User: The target is 7-cyano-7-deazaguanine synthase from Methanocorpusculaceae.

Target sequence: MTLSEILREHSSALVALSGGTDSMTLLAAFVKEGLPVCAATIRSEFTPPDEATRAEHFARRLGVNWRVIDVSVLSEERLQFNPPDRCYICKKLIMTKILEAADGKTVCDGTHADDAAEERPGRKALTELGIVSPFTLAGIGKKEIISLAKELGVPVIPSSSCLATRIPFGEEITEDSLKKIAEAESFLREKGITGMLRVRLSSGRAVIETENNEKARAELYADDLKTIGFSTIAFREYKTGGGNSWNRIEQ

Starting nanobody sequence: EVQLVESGGGLVQPGRSLTLSCAASGFISFLFIVGWYRQAPGKQRELVAAIVLRKTNYADSVKGRFTISRDNAKNSIYLQMNSLRPEDTALYYCARENLFGDGVPDVWGQGTQVTVSS

Here is the predicted structure of the unmutated complex.
């Protein structure tokens, strides 16, 4: 079935809207088809900086009803020490909250065919909850989503994962550590870092990962970053999949 | 790569009407704001009218006199200018901007001159 045919079968949908390219492109596709649609964004301790603000701005400019759903993921004891199945637990928790808010509407998300082929733990949670993934059903992968986003004029945003990925698996996740990570990433964005950006944190030691062409710019702010409260600060080049390798087993 | 070409300018008497046309070389997506701007001699370029997602917006100085419209079948955007005044004399530009951009158009036409004079 084509994307258009799939979207029409799930009209009056609620889109799980993040500030990322995939979900924004999905929402724009519903609007392009003239279909009734609304959007909801999860905001949790794991949410990257400014994600909800970007999602709100996008939905508002499209004229789509939008709401934020605040969820405490750290209240879930199973997540406190960053377990290997974190993405499954987290996804099930947050998408259950979106389903509760959907008031009977079909919930759609931006999962695409390349994600589905990788058998990611978060996808299991989506299947169990009956979440519809129109890009997956249409056989549309990431390359096609980026092409559609550019055609439609949807912003293409650098990939970002939840803040829990900045902390090694098995290490305690605290609200304080997540706030420091978020503050540092937001500060560097405000100072003009536009590419891939990750502030890794282990036992108070921060490693700032950027694209190589932005590393020197980020280094200019080392003293400012120290005021956030890290014990040490180092800088290195971001590598795709280059976070803690055991954090990648589950994703 | 979209190109924009304006036409329809000219010399007209006060109180008369003109229609400006902006031909696009390709389809402009519904997520682009298309606008008419004008620049009078010695002044900064200013927005006159814009259209996106079937919503229109106008400068206060032209409300009720000018109408922007879009014809997707012809890849064209129009500015109907009624009750023209000498103050409307300017070089008129068509431009587009991404709805989610920084408020700066990314494609401009070359402009068409409108002169309102007795």
């Amino acid at each position: 079935m084509t994307l258009s045919e799939i979207l029409r079968e799930h009209s009056s949908a609620l889109v799980a809207l993040s500030g990322g390219t995939d979900s924004m492109t999905l929402l724009a596709a519903f609007v392009k088809e003239g279909l009734p649609v609304c959007a909801a964004t999860i905001r949790s301790e794991f949410t990257p900086p400014d994600e909800a603000t970007r999602a709100e701005h996008f939905a508002r400019r499209l004229g789509v009803n939008w709401r934020v759903i605040d969820v405490s993921v750290l209240s879930e004891e199973r997540l406190q020490f960053n377990p290997p199945d974190r993405c499954y637990i987290c996804k099930k928790l947050i998408m259950t909250k979106i389903l509760e808010a959907a008031d009977g509407k079909t919930v759609c998300d931006g999962t695409h065919a390349d994600d589905a082929a990788e058998e990611r733990p978060g996808r299991k949670a989506l299947t169990e909850l009956g979440i519809v993934s129109p890009f997956t059903l249409a056989g549309i992968g990431k390359k096609e989503i980026i092409s559609l986003a550019k055609e439609l004029g949807v912003p293409v945003i650098p990939s970002s994962s939840c803040l829990a990925t900045r902390i090694p698996f098995g290490e305690e996740i605290t609200e304080d550590s997540l706030k420091k990570i978020a503050e540092a990433e937001s500060f560097l964005r405000e100072k003009g870092i536009t590419g891939m950006l990750r502030v890794r944190l282990s036992s108070g030691r921060a490693v700032i990962e950027t694209e190589n062409n932005e590393k020197a710019r980020a280094e200019l702010y080392a003293d400012d970053l120290k005021t956030i409260g890290f014990s040490t600060i180092a800088f290195r080049e971001y590598k795709t999949g280059g976070g803690n390798s055991w954090n990648r087993i589950e994703q | 790569e979209v190109q924009l070409v304006e036409s329809g300018g000219g010399l007209v008497q006060p109180g008369r009407s003109l229609t400006l046309s902006c031909a696009a070389s390709g389809f402009i997506s519904f997520l682009f704001i298309v606008g008419w701007y004008r620049q009078a001699p010695g002044k900064q370029r200013e927005l006159v009218a814009a259209i996106v997602l079937r919503k229109t917006n106008y400068a206060d100085s032209v409300k009720g006199r000018f109408t922007i419209s879009r014809d997707n079948a012809k890849n064209s955007i129009y500015l109907q200018m009624n009750s023209l005044r000498p103050e409307d004399t300017a070089l008129y530009y068509c431009a587009r901007e991404n709805l989610f951009g920084d408020g700066v158009p990314d494609v401009w036409g070359q402009g068409t001159q409108v002169t309102v004079s007795s």

All structures and binding effects here are computed predictions, with no experimental measurements behind them.

With residues numbered sequentially along each chain, what does L99W do in the binder's CDR3?

Advisor: L99W is predicted to weaken binding. Binder Leu99 rests against Arg61 on a target helix and also hydrogen-bonds to it through its own backbone. The tryptophan variant cannot be placed reliably, so its contacts are unknown. The bulky indole may fit poorly beside the arginine, and the starting sequence remains the working design.

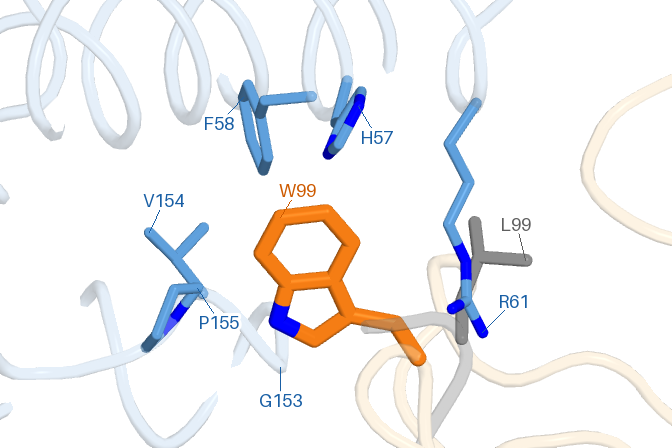
L99W near target Phe58, Arg61 and Pro155, with the old side chain gray, the new one orange and target residues blue. In every panel, a dashed line is a polar contact in that particular model; the text counts only contacts that most of the models share.

User: What about F100L, next door?

Advisor: F100L comes out behind in the prediction. Binder Phe100 lies against target Phe58, Arg61 and Pro155, bridging a helix and a loop. With leucine, the binding arrangement is uncertain. It is still hydrophobic, but probably cannot replace the broad, flat face of the ring.

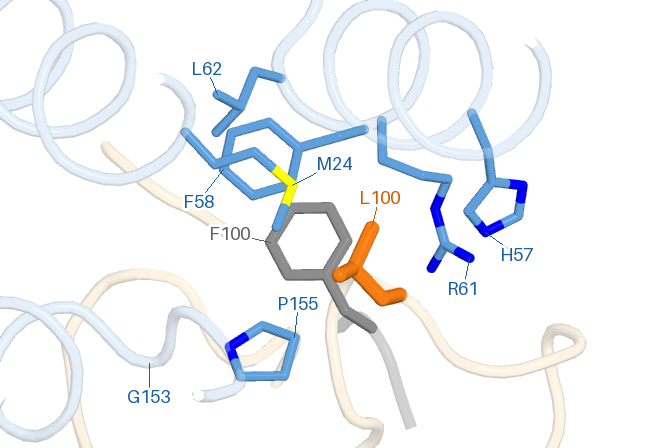
F100L with target Phe58, Arg61 and Pro155.

User: How does L31R in CDR1 fare?

Advisor: It is predicted to be deleterious. Binder Leu31 makes a hydrophobic contact with target Leu152, and no dependable placement emerges for the arginine variant. A plausible cost is bringing a long, charged side chain onto a nonpolar surface.

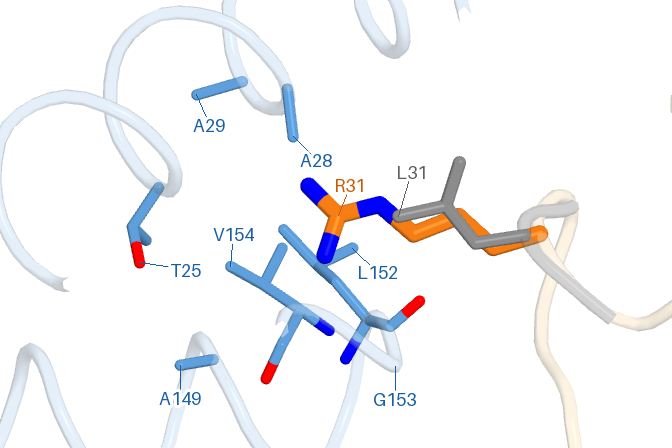
L31R laid onto the earlier design's pose, near target Ala28, Leu152 and Val154.

User: And F100Y, which keeps the ring?

Advisor: F100Y gives a poorer predicted binder. The complex is too uncertain to show whether the ring still meets target Phe58, Arg61 and Pro155. Tyrosine adds only a hydroxyl, which suggests that this spot lacks either the room or a hydrogen-bond partner for it.

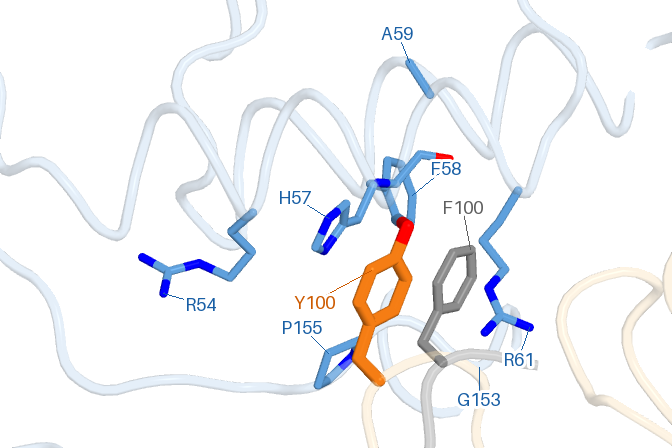
F100Y among target His57, Phe58, Arg61 and Pro155.

User: What happens with L53Q in CDR2?

Advisor: The mutation is predicted to weaken binding. Binder Leu53 touches Leu62 on a target helix, while the glutamine variant has no well-defined position on the target. A polar amide is presumably a worse partner for that leucine.

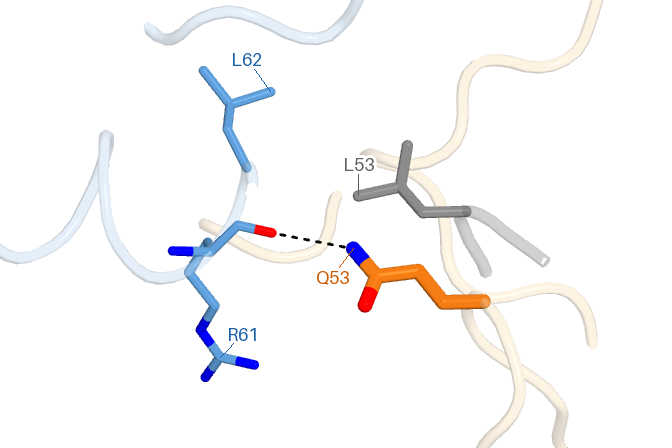
L53Q beside target Arg61 and Leu62.

User: And L53Y at the same position?

Advisor: L53Y also comes out behind in the prediction. No trustworthy contact replaces the one with target Leu62. Taken with glutamine, it hints that this design prefers a compact, nonpolar side chain here.

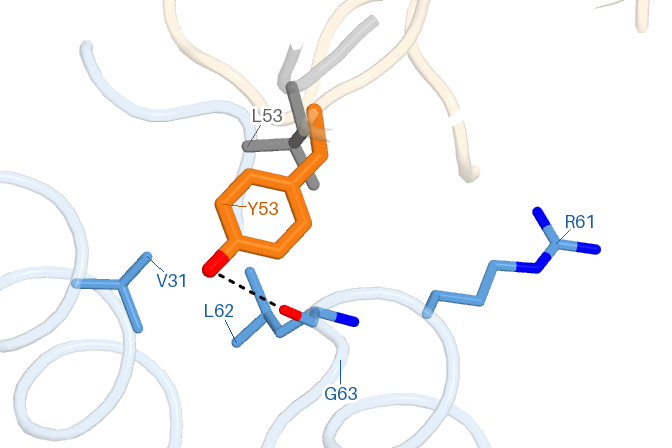
L53Y with target Val31, Arg61 and Leu62.

User: What if L53T and L99V are made together?

Advisor: The pair is predicted to be deleterious. The original leucines reach target Leu62 and Arg61, respectively, and where their replacements sit is unresolved. Threonine and valine are shorter and branch close to the backbone, so they may fall short of those partners, but neither can be blamed individually.

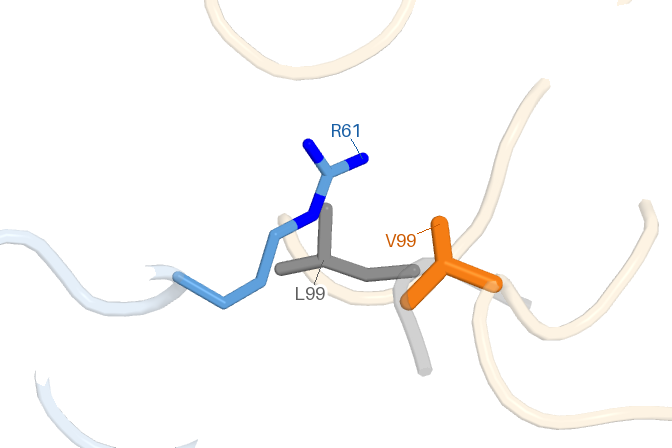
L99V beside target Arg61.

User: What is the effect of F100T?

Advisor: Binding is predicted to weaken with F100T. Binder Phe100 spans target Phe58, Arg61 and Pro155, whereas the threonine variant's contacts cannot be determined. A small, polar side chain is unlikely to cover that surface. With leucine and tyrosine also behind, the position seems to need both the shape and the nonpolar character of phenylalanine.

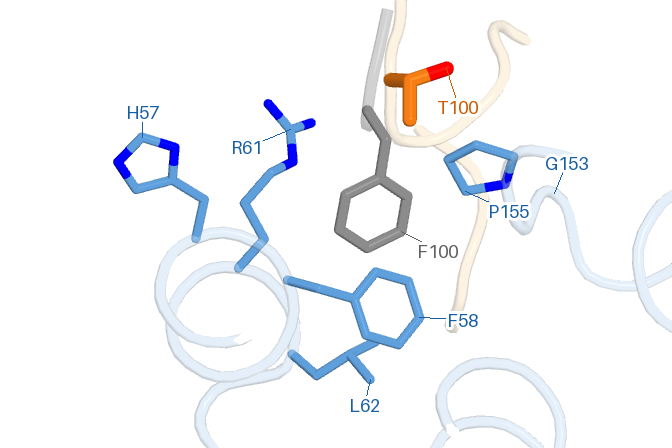
F100T with target Phe58, Arg61 and Pro155.

User: How about F30I in CDR1 combined with L53W?

Advisor: This combination is a poorer predicted binder. Binder Phe30 lies on the helical target residues Val31 and Lys32, and binder Leu53 on target Leu62. The variant gives no reliable complex. Losing the ring at 30, adding bulk at 53, or both could be responsible.

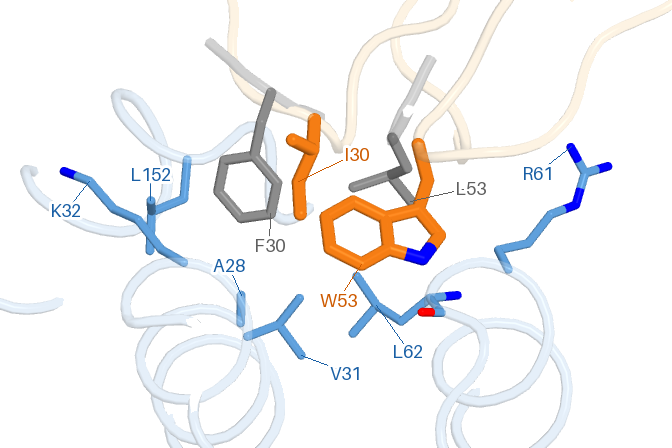
F30I and L53W with target Val31, Lys32, Arg61 and Leu62.

User: What do L99Y and F100Y do together?

Advisor: Together they are predicted to weaken binding. The original residues share target Arg61, with binder Phe100 also reaching target Phe58 and Pro155, but the tyrosines cannot be located with confidence. F100Y is already unfavorable alone, so this step says little about L99Y except that it provides no rescue.

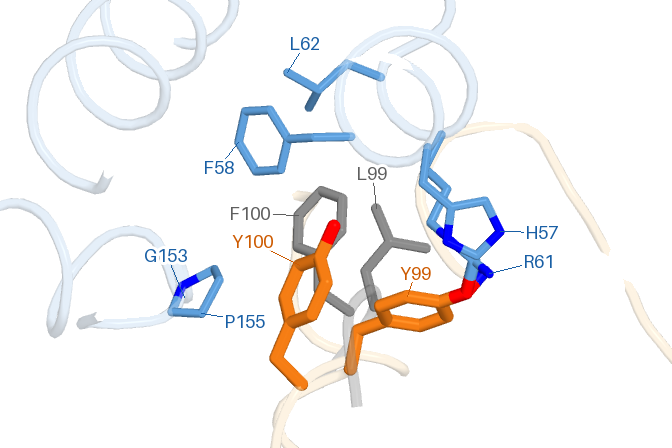
L99Y and F100Y near target Phe58, Arg61 and Pro155.

User: How does N98Q in CDR3 fare?

Advisor: N98Q comes out behind in the prediction. Binder Asn98 touches Gly153 in a target loop and hydrogen-bonds to its backbone. How the glutamine variant sits is unclear. It offers the same amide on a side chain one carbon longer, which could spoil the bond's geometry or disturb the binder's own loop.

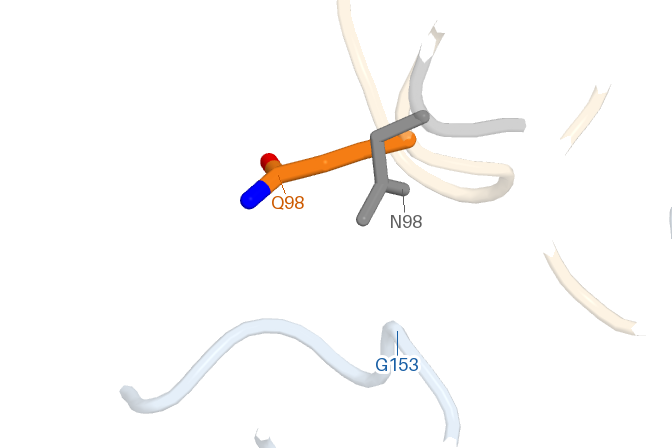
N98Q beside target Gly153.

User: What about L99D?

Advisor: L99D is predicted to be deleterious, so the working design is still the starting sequence. Aspartate could in principle form a salt bridge with target Arg61, but no credible complex emerges to support one. Binder Leu99 may instead suit the nonpolar stretch of the arginine side chain, where neither a short acid nor a large indole serves as well.

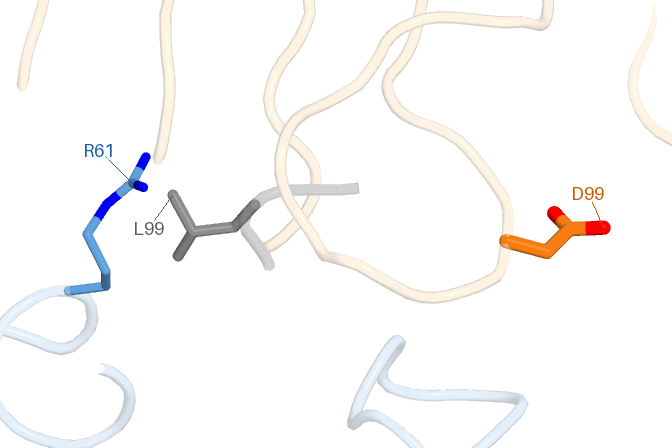
L99D laid onto the earlier design's pose, beside target Arg61.

User: What does F27H do in CDR1?

Advisor: F27H is predicted to strengthen binding and joins the working design. Binder Phe27 has no consistent contact with the target, whereas His27 rests against Glu151 on a target helix. A smaller, polar ring is plausibly a better neighbor for an acidic residue, although no hydrogen bond or salt bridge appears between them.

The interface also shifts elsewhere. Binder Leu31 gains a backbone-to-backbone hydrogen bond with target Leu152, and binder Phe100 now reaches target His57. Meanwhile, binder Ser29 loses both its contact and its hydrogen bond with target Leu152, and binder Leu53 leaves target Leu62. The benefit may therefore come partly from this rearrangement.

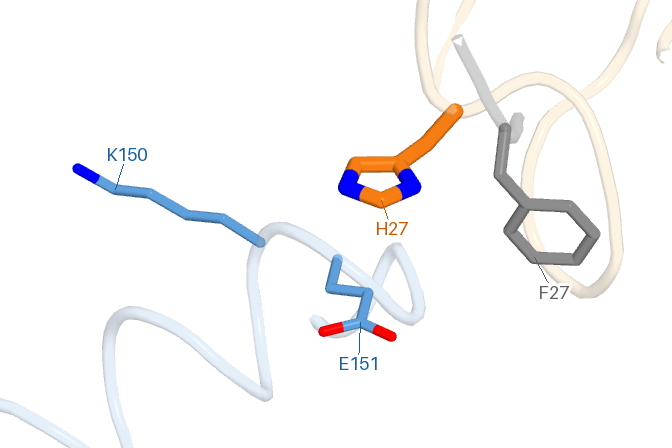
F27H near target Lys150 and Glu151, with the old binder laid onto the new pose.

User: What happens when F32Y and N98P are made together?

Advisor: The pair comes out ahead of the F27H design in the prediction, and both mutations are carried forward. In CDR1, binder Tyr32 keeps the contact that Phe32 makes with target Gly153 and adds a hydrogen bond to the backbone of target Lys150, something the new hydroxyl makes possible. In CDR3, Pro98 gives up the hydrogen bond from Asn98 to the target Gly153 backbone and has no lasting contact of its own.

The new bond may outweigh the lost one, or proline may stiffen the loop that presents binder Leu99 and Phe100. Neither mutation is tried alone, so the credit cannot be divided.

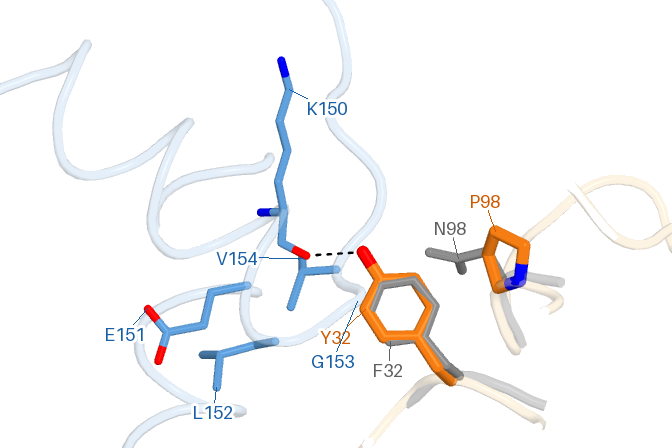
F32Y and N98P with target Lys150, Leu152 and Gly153.

User: And K55E in CDR2?

Advisor: K55E is predicted to be beneficial and is added to the working design. Neither lysine nor glutamate at binder position 55 touches the target consistently. Elsewhere, binder Leu31 picks up a hydrophobic contact with target Val154. The charge reversal might act indirectly, but the contacts at the mutated position do not explain the result.

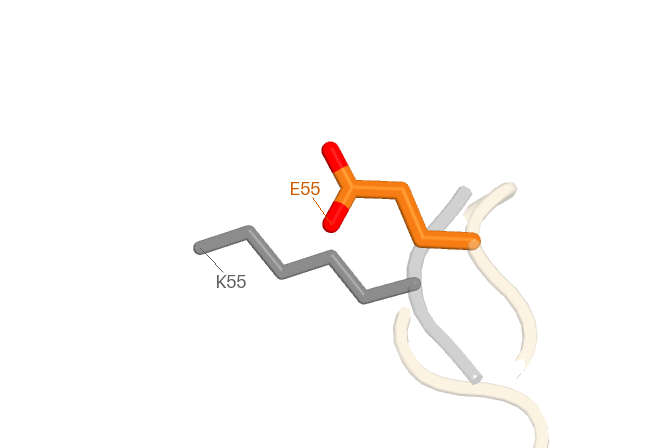
K55E, with no target residue close enough to be drawn.

User: Which design is best overall?

Advisor: The one carrying F27H, F32Y, K55E and N98P. It is a far better predicted binder than the starting nanobody, though its interface is modelled with only moderate confidence.

Final sequence: EVQLVESGGGLVQPGRSLTLSCAASGHISFLYIVGWYRQAPGKQRELVAAIVLRETNYADSVKGRFTISRDNAKNSIYLQMNSLRPEDTALYYCAREPLFGDGVPDVWGQGTQVTVSS

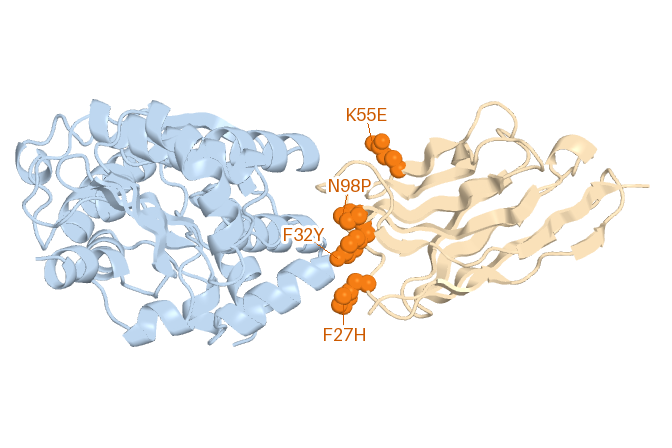
The whole final complex, with the target pale blue, the binder pale orange and the side chains that differ from the start as orange spheres.

User: What does this target want from a binder?

Advisor: The predictions favor a hydrophobic center supplied by CDR1 and CDR3. In the final design, binder Phe30 covers target Ala28, Val31, Lys32 and Leu152. Binder Leu31 sits among target Phe58, Leu62, Leu152, Gly153 and Val154, with a backbone hydrogen bond to Leu152. Binder Leu99 leans on target Arg61, and binder Phe100 meets target His57, Phe58, Arg61, Leu62 and Pro155. That argues for keeping leucine at 31 and 99 and phenylalanine at 100, and probably the ring at 30, which is changed only as part of a pair.

Around that center, the predictions favor polar rings: binder His27 beside target Glu151, and binder Tyr32 bonding to the target Lys150 backbone, the latter supported only together with Pro98. Glutamate is preferred to lysine at binder position 55, for reasons that remain unclear.

The changes they disfavor in the binder are arginine at 31, aspartate or tryptophan at 99, a smaller or hydroxyl-bearing side chain at 100, and glutamine at 98. Glutamine and tyrosine at 53 also fall behind in the starting design, although Leu53 no longer contacts the target in the final one.